Biochemist: The target is D-alanyl carrier protein from Latilactobacillus sakei subsp. sakei: MDVENTVVEILADLTGNDDIKDDMDMDLFETGTLDSMATVQLLLELQGQLDIDVPVSEFDRNEWATPNKIIAKAKELQ

The starting nanobody, numbered sequentially along its chain, is: QVQLVESGGGLVQAGGSLRLSCAASGRNFEIRLSGWFRQAPGKERDIVAAILPRNGFTYYADSVKGRFTISRDNAKNTVYLQMNSLKPEDTAVYYCNAAIRDLIRGITYKSWGQGTQVTVSS

Folding the sequences together gives this model.
């Protein structure tokens, strides 16, 4: 699925490694994997690559906390 | 490693303007995201603005929307922050930050500039 692969590639690029695919339910904020810059980059990449427009003000850390949740939200918003 | 060099900081009266520049230099790299952060005394370093080179999409913190503009010159690997209608609350050290792709090793890392002081007098 292009959405799943795209999100995984974005997250791998943001974090600087490919470990994301080893734990798709990892909490990206509690682990410190996503910070404010990485969060902004994620939303801008989703807008550019998947045509998903999510304002930073509507970003909910609980709904976007894991790679699987991000994929699910991205599929919902397409 | 890619070096980020900031310029354009200084002292300015409230209501004034400054333009910050951040030039990236190095070999075999690609910028994946450029941004500006600021850190006021006793505060955490906060994101101010960011730009995605792939498509030009931008982000602004609510406190600076309508007053600050981020832009880039891809040919020069330089990012700018135009700061208008400056307020004393904008006083901070401003840092350039970028997500860098090393094209030889295929890894991504973050690089920071040295910081440039912006002081806005009332």
């Amino acid at each position: 699925m292009d959405v799943e692969n795209t999100v995984v590639e974005i997250l791998a690029d943001l974090t600087g490694n490919d470990d994301i695919k080893d734990d798709m339910d990892m909490d990206l904020f509690e682990t410190g994997t996503l910070d404010s810059m990485a969060t902004v980059q994620l939303l801008l990449e989703l807008q550019g690559q998947l045509d998903i427009d999510v304002p930073v003000s509507e970003f909910d850390r609980n709904e976007w906390a894991t790679p699987n949740k991000i994929i699910a939200k991205a599929k919902e918003l397409q | 490693q890619v070096q980020l060099v900031e310029s354009g900081g200084g002292l300015v009266q409230a209501g004034g303007s400054l333009r910050l520049s951040c030039a990236a230099s190095g070999r075999n790299f690609e910028i994946r995201l450029s941004g500006w952060f600021r850190q006021a005394p006793g505060k955490e370093r906060d994101i101010v603005a960011a730009i995605l080179p792939r498509n030009g999409f931008t982000y602004y913190a609510d406190s600076v929307k309508g007053r600050f503009t981020i832009s880039r010159d891809n040919a020069k690997n330089t990012v700018y922050l135009q700061m208008n209608s400056l307020k004393p609350e904008d006083t901070a050290v401003y840092y350039c930050n970028a997500a860098i792709r090393d094209l030889i090793r295929g890894i991504t890392y973050k690089s920071w500039g040295q910081g440039t002081q912006v002081t806005v007098s009332s």

Structural biologist: Every structure and binding effect discussed here is a computational prediction, not a measurement.

Biochemist: Would Arg54→Leu + Asn97→Ala + Ala98→Asn + Arg101→Leu hurt how the starting binder sticks to the target?

Structural biologist: Yes, it's predicted to hurt badly. Arg54 in CDR2 and Arg101 in CDR3 form salt bridges with target Glu45 and Asp13, respectively, which leucines cannot do. Alanine also shortens Asn97, which rests against target Met37. The variant has no reliable pose, so blaming the lost charges is only an inference.

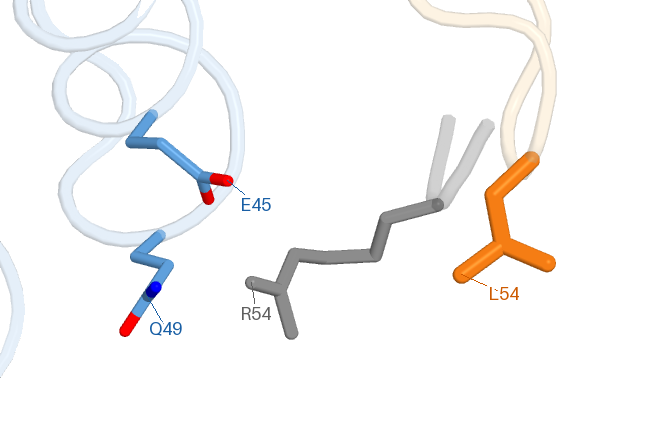
Arg54→Leu near target Glu45 and Gln49, with the old side chain gray, the new one orange and target residues blue. The close-ups each come from a single predicted structure, whose polar contacts are dashed; the discussion ignores those that don't recur across predictions.

Biochemist: Assess whether Arg32→Tyr + Phe57→Tyr + Asn97→Thr damages binding.

Structural biologist: It does; predicted binding suffers greatly. The changes remove the salt bridge from Arg32 in CDR1 to target Asp13, add a hydroxyl to the ring lying against target Gln47 and Gly48, and put a branched residue beside target Met37. No dependable complex emerges to show which matters.

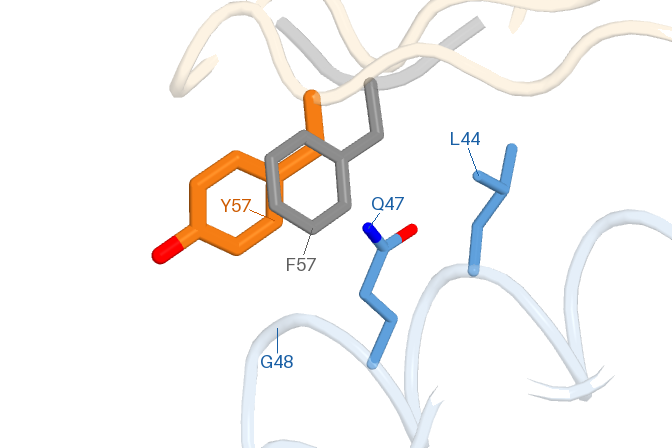
Phe57→Tyr beside target Leu44, Gln47 and Gly48.

Biochemist: What does Arg32→Ser + Leu52→Pro + Arg54→Lys + Asn97→Arg do to binding?

Structural biologist: It weakens predicted binding, and the pose shifts. Arg97 gains a salt bridge to target Asp35, but those from binder positions 32 and 54 disappear. Leu52 in CDR2 covers target Leu44 and Glu45, whereas proline meets target Gln41 instead. The binder's Ile47, Phe57 and Tyr59 also lose packing, which the new contacts apparently cannot repay.

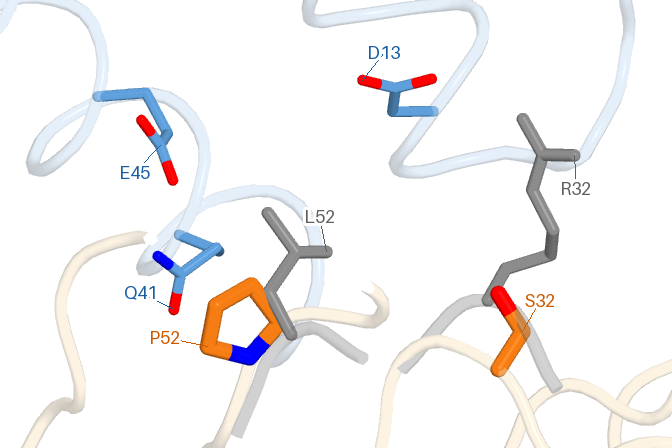
Leu52→Pro and Arg32→Ser with target Asp13, Gln41 and Glu45, the old binder overlaid on the new pose.

Biochemist: Compare Arg32→Gln + Phe57→Leu + Ala99→Arg with the starting design, still the best design so far. Which binds more tightly?

Structural biologist: The variant, by prediction, so all three changes carry forward. Ala99 in CDR3 only grazes the target. Arginine reaches far enough to lie along target Met37 and Ala38 and hydrogen-bond to target Gln41 and the Leu14 backbone. Gln32 gives up the salt bridge to target Asp13, and Leu57 still meets target Gln47. Arg99 is the likeliest source of the gain, though it isn't tested alone.

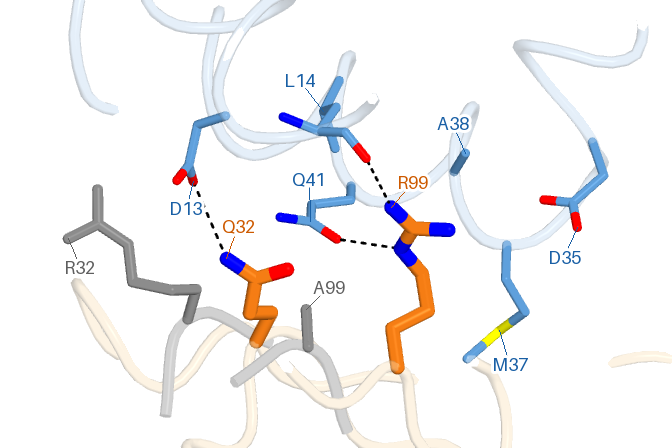
Ala99→Arg and Arg32→Gln among target Asp13, Leu14, Met37, Ala38 and Gln41.

Biochemist: Up, down or flat: binding after Leu57→Ser + Arg99→Met + Arg101→Tyr + Thr108→Trp?

Structural biologist: Far down in the prediction, with no trustworthy pose. Methionine cannot reproduce Arg99's hydrogen bonds, and tyrosine lacks the charge Arg101 offers target Asp13. Serine also shrinks the side chain against target Gln47, while tryptophan adds bulk near target Leu14. Losing both CDR3 arginines is a plausible cause.

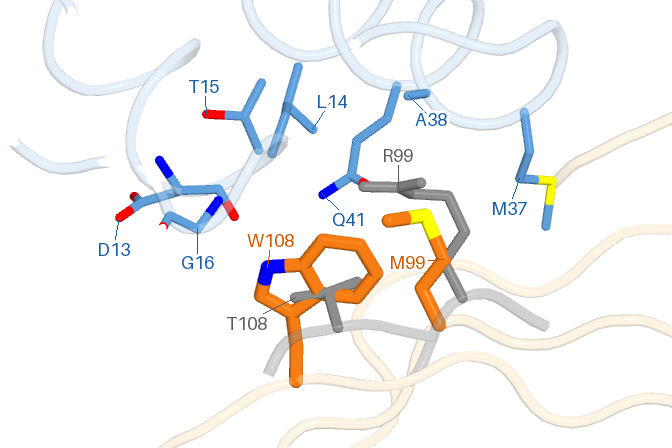
Arg99→Met and Thr108→Trp near target Asp13 through Gly16, Met37, Ala38 and Gln41.

Biochemist: Assume Arg54→His + Tyr59→Arg + Thr108→Leu is introduced. Is binding predicted to drop?

Structural biologist: No, it's predicted to stay level, and the changes aren't kept. His54 trades salt bridges for a hydrogen bond to target Glu45. Arg59 in CDR2 leaves target Val40 and Leu44, but lies against target Leu43 and Val56 and bonds to the target's Val54 backbone. Leu108 in CDR3 picks up target Thr15, while binder Arg101 loses its salt bridge. Gains and losses seem to cancel.

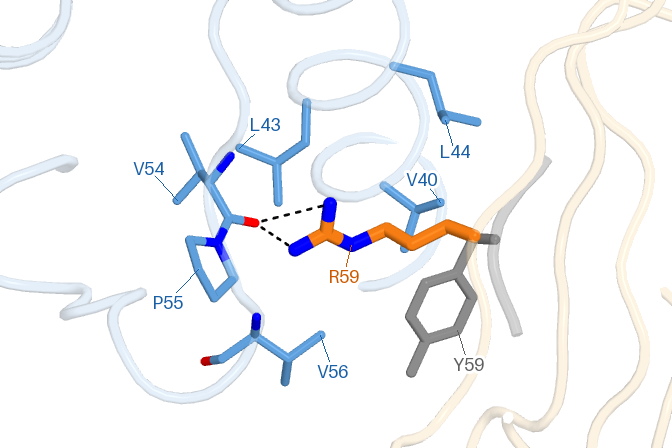
Tyr59→Arg among target Val40, Leu43, Leu44, Val54 and Val56.

Biochemist: Would Leu52→Gln + Leu57→Val + Arg99→Tyr + Arg101→Asp hurt binding?

Structural biologist: Yes, a large loss is predicted, with no convincing pose. Asp101 puts a negative charge where arginine pairs with target Asp13, so repulsion is plausible. But the variant also swaps Arg99's flexible reach for a rigid ring, makes position 52 polar beside target Leu44 and shortens Leu57.

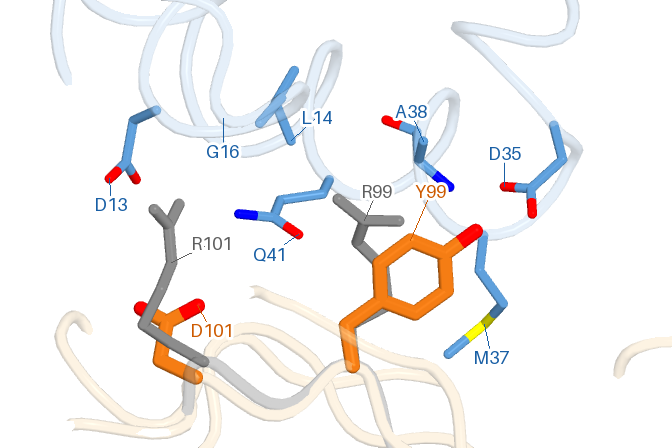
Arg99→Tyr and Arg101→Asp near target Asp13, Leu14, Met37 and Gln41, the variant overlaid on the earlier design's pose.

Biochemist: Assess whether Leu33→Ile damages binding.

Structural biologist: It doesn't; predicted binding improves, and this becomes the best design so far. Leu33 in CDR1 sits against target Met37 and Gln41. Isoleucine keeps both and adds target Val40, on the same helix. Binder Ala50 also settles against target Met37, and binder Leu57 against target Leu44. This lone change earns the credit: size and hydrophobicity are similar, so branching nearer the backbone probably fits the helix better.

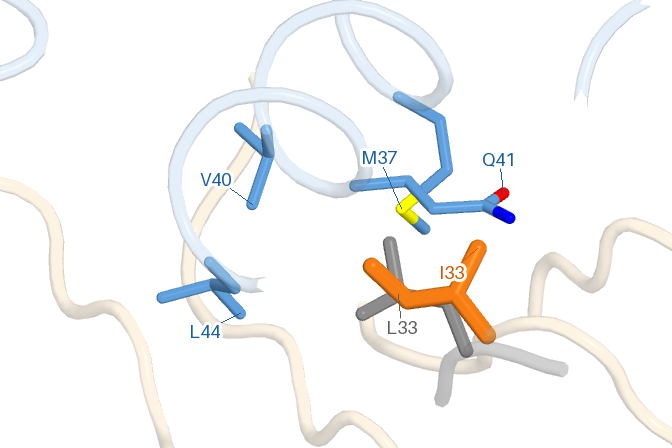
Leu33→Ile against target Met37, Val40, Gln41 and Leu44.

Biochemist: What does Ile33→Gln + Leu52→Lys + Arg99→Met + Arg101→Asn do to binding?

Structural biologist: It sharply weakens predicted binding, leaving the pose uncertain. Polar side chains replace the hydrophobic ones covering target Met37, Val40 and Leu44, and the arginines bonding to target Asp13, Leu14 and Gln41 are gone. Any of these could contribute.

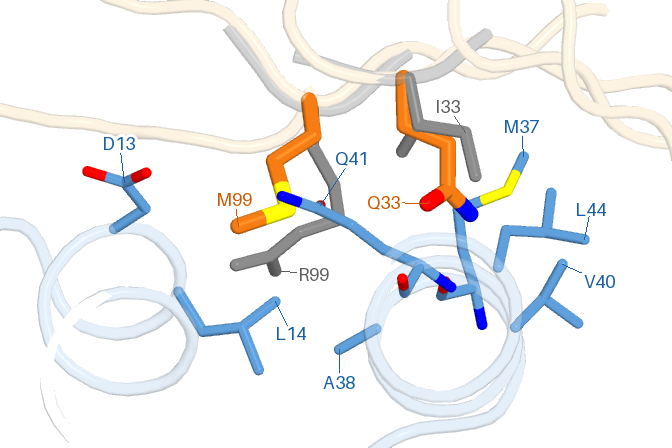
Arg99→Met and Ile33→Gln near target Leu14, Met37, Val40 and Gln41, the variant superimposed on the earlier design's pose.

Biochemist: Which binds more tightly, Gly35→Gln + Leu52→Val + Thr58→Arg + Gly106→Leu or the best design so far?

Structural biologist: The best design so far, by a wide predicted margin. The variant docks differently. Gln35 in CDR1 hydrogen-bonds to target Gln41, but Val52 only skims target Leu44, and neither Arg58 nor Leu106 holds a steady contact. Gly35 lies close to target Met37, so a side chain there may displace the binder, while the shorter valine may loosen its hold.

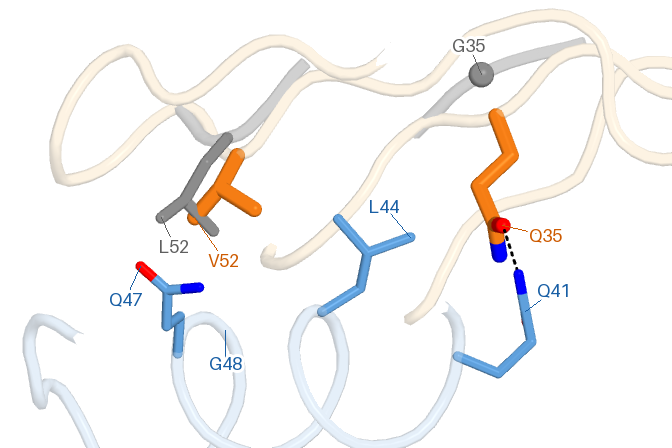
Leu52→Val and Gly35→Gln with target Gln41, Leu44, Gln47 and Gly48, the old binder overlaid on the new pose.

Biochemist: Is binding up, down or flat after Ser34→Tyr + Thr58→Val + Tyr59→Trp + Thr108→Tyr?

Structural biologist: Down, as modelled. Trp59 adds target Leu44 to the tyrosine's contacts with target Val40 and Val56, and Tyr108 leans on target Gly16. Tyr34 and Val58 remain marginal. However, the packing that arrived with Ile33 is lost, at binder positions 33, 50 and 57. The larger rings may disturb that close fit.

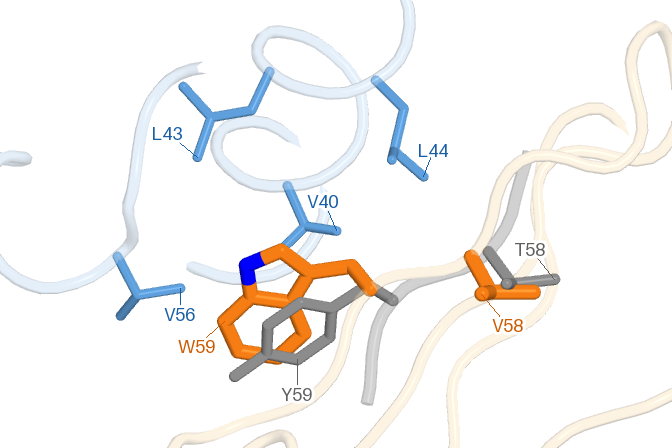
Tyr59→Trp and Thr58→Val near target Val40, Leu43, Leu44 and Val56.

Biochemist: Suppose Pro53→Ala + Arg54→Ser + Thr58→Arg + Thr108→Ile goes in. Is binding predicted to drop?

Structural biologist: No, it's predicted to rise, and all four changes are kept. Thr108 only brushes the target, whereas isoleucine rests on target Thr15 and Gly16, where a helix runs into a loop. Ser54 hydrogen-bonds to target Glu45, so a charge isn't essential at that binder position. Binder Gln32 now bonds to both the side chain and backbone of target Asp13. Ala53 and Arg58 contribute little direct contact, and the credit can't be divided.

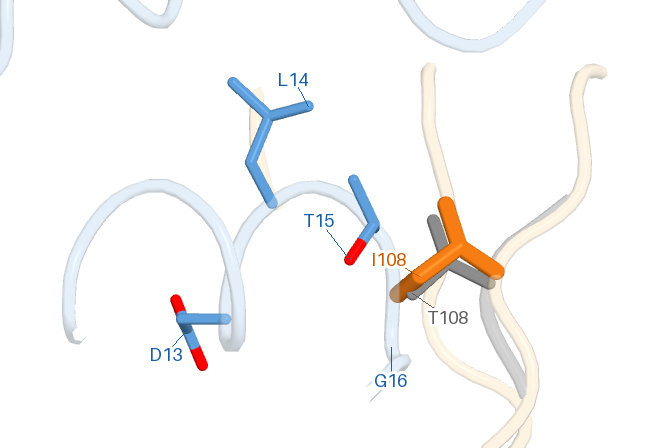
Thr108→Ile beside target Asp13, Leu14, Thr15 and Gly16.

Biochemist: Would Ile33→Trp + Arg99→Asn + Ile108→Val hurt how the binder sticks?

Structural biologist: Yes, it's predicted to hurt a great deal. Trp33 and Asn99 both hydrogen-bond to target Gln41, but neither covers target Met37, and Asn99 misses the target's Leu14 backbone. Val108 loses target Thr15 and Gly16, and binder Gln32 lets go of target Asp13. Bonds to target Gln41 seem a poor substitute for all that.

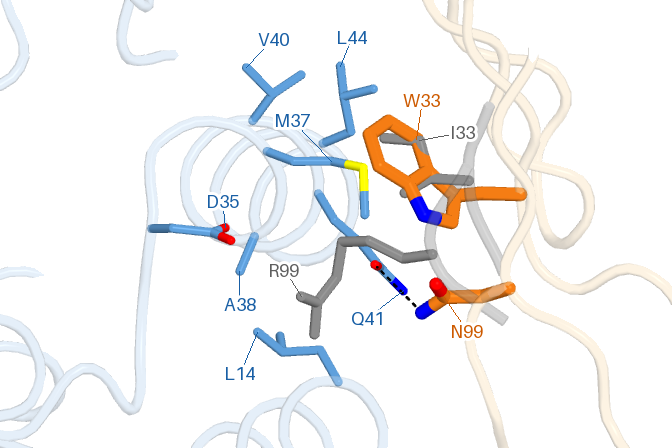
Arg99→Asn and Ile33→Trp near target Leu14, Met37, Ala38, Val40 and Gln41.

Biochemist: Assess whether Ile108→Asn damages binding.

Structural biologist: It doesn't; predicted binding is stable, and isoleucine stays. Asparagine exchanges packing on target Thr15 and Gly16 for hydrogen bonds to the backbone of target Asp13 and Leu14, while binder Arg101 loses its salt bridge. This edge of the site apparently accepts either nonpolar contact or backbone bonding.

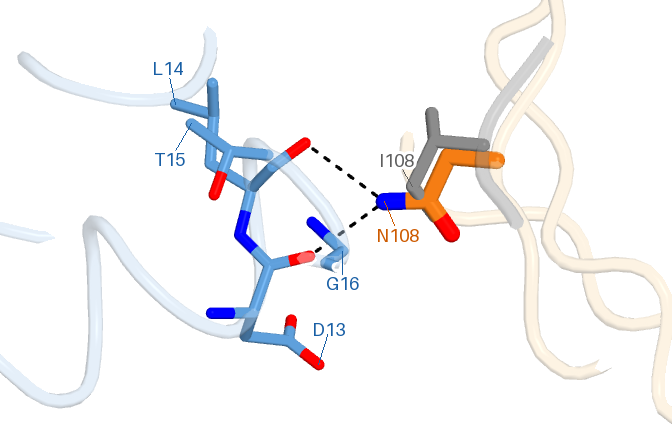
Ile108→Asn next to target Asp13, Leu14, Thr15 and Gly16.

Biochemist: What does Ile33→Gly + Ser54→Thr + Asn97→Gln do to binding?

Structural biologist: It greatly weakens predicted binding. Thr54 still bonds to target Glu45, and Gln97 still lies against target Met37. Glycine, though, removes the side chain covering target Met37, Val40 and Gln41, and binder Gln32 and Arg101 lose some bonding to target Asp13. The gap at position 33 is the leading suspect.

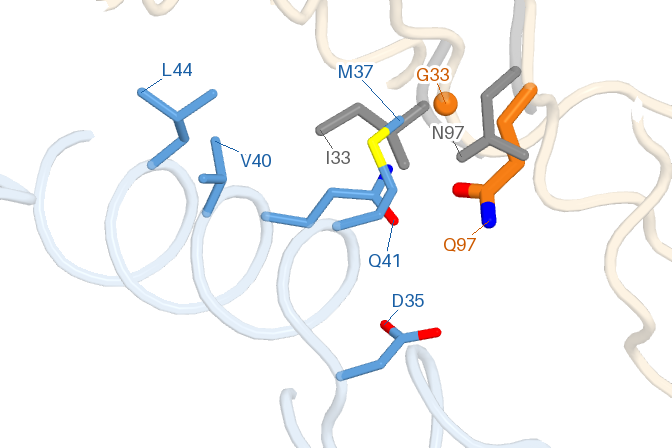
Ile33→Gly and Asn97→Gln near target Asp35, Met37, Val40 and Gln41.

Biochemist: Compare Tyr109→Glu with the best design so far. Which binds more tightly?

Structural biologist: Neither; they look equivalent in the prediction, so tyrosine stays. This CDR3 position makes no lasting target contact with either side chain, which probably explains why a negative charge is tolerated. Binder Gln32 gains a hydrogen bond to target Gln41, without evident benefit.

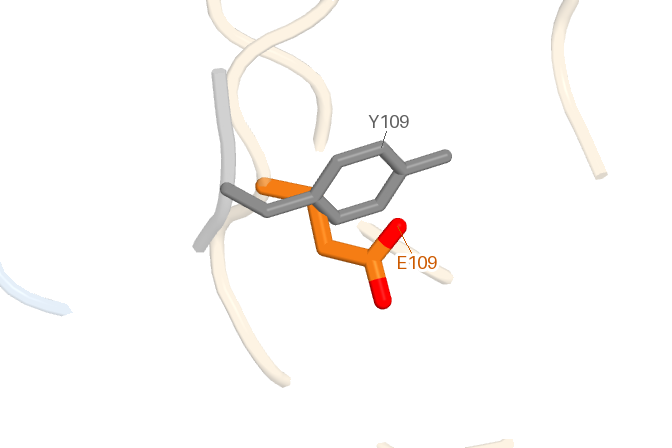
Tyr109→Glu, with no target residue close enough to be drawn.

Biochemist: Up, down or flat after Ala50→Gly + Tyr59→Phe + Arg101→Leu?

Structural biologist: Down, by prediction, so none is kept. Phe59 preserves the contacts with target Val40 and Val56, suggesting the hydroxyl matters little. But Gly50 in CDR2 loses the methyl touching target Met37, and Leu101 abandons target Asp13. Binder Gln32 also releases that aspartate, and binder Ile108 slips off target Thr15. The loosening around target Asp13 may explain much of the decline.

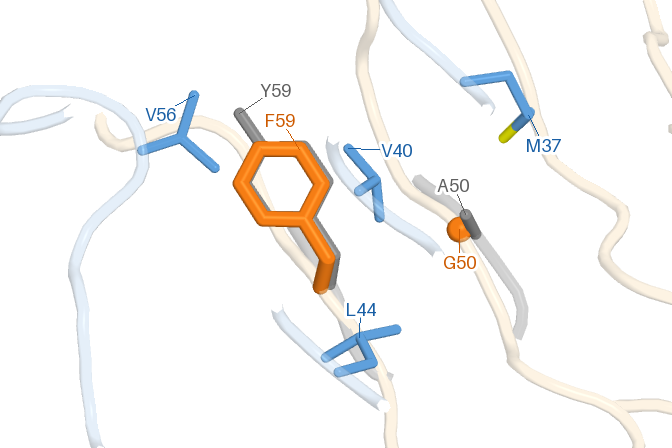
Tyr59→Phe and Ala50→Gly near target Met37, Val40, Leu44 and Val56.

Biochemist: Which design is best overall?

Structural biologist: The one carrying Arg32→Gln + Leu33→Ile + Pro53→Ala + Arg54→Ser + Phe57→Leu + Thr58→Arg + Ala99→Arg + Thr108→Ile. It is predicted to bind far better than the start, with a confidently modelled interface. Its sequence is: QVQLVESGGGLVQAGGSLRLSCAASGRNFEIQISGWFRQAPGKERDIVAAILASNGLRYYADSVKGRFTISRDNAKNTVYLQMNSLKPEDTAVYYCNARIRDLIRGIIYKSWGQGTQVTVSS

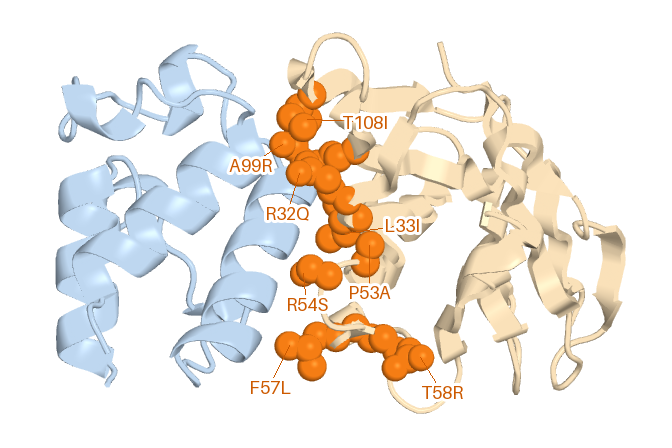
The whole final complex, with the target pale blue, the binder pale orange and side chains differing from the start as orange spheres.

Biochemist: What does this target want from a binder?

Structural biologist: The predictions favor a close, largely hydrophobic fit over target Met37, Val40 and Leu44. On the binder, that means isoleucine at 33, the only improvement isolated, supported by framework Phe37 and Ile47, small Ala50, Asn97, and leucines at 52 and 57. Tyr59 extends the cover to target Val56.

Around that core they favor well-placed polar groups. Binder Arg99 spans the target's Leu14 backbone and Gln41, Gln32 and Arg101 hold target Asp13, and Lys110 pairs with target Asp35. A neutral hydrogen-bonding residue at binder position 54 suffices for target Glu45. Binder position 108 takes isoleucine or asparagine, and 109 tolerates glutamate.

They disfavor glycine, glutamine or tryptophan at binder position 33, several added aromatic rings at once, and replacing the binder's Leu52, Asn97, Arg99 or Arg101. Those warnings all come from combined changes, so each is provisional. Extra salt bridges are no goal in themselves: the favored design gives up those at binder positions 32 and 54 while fitting the target more closely.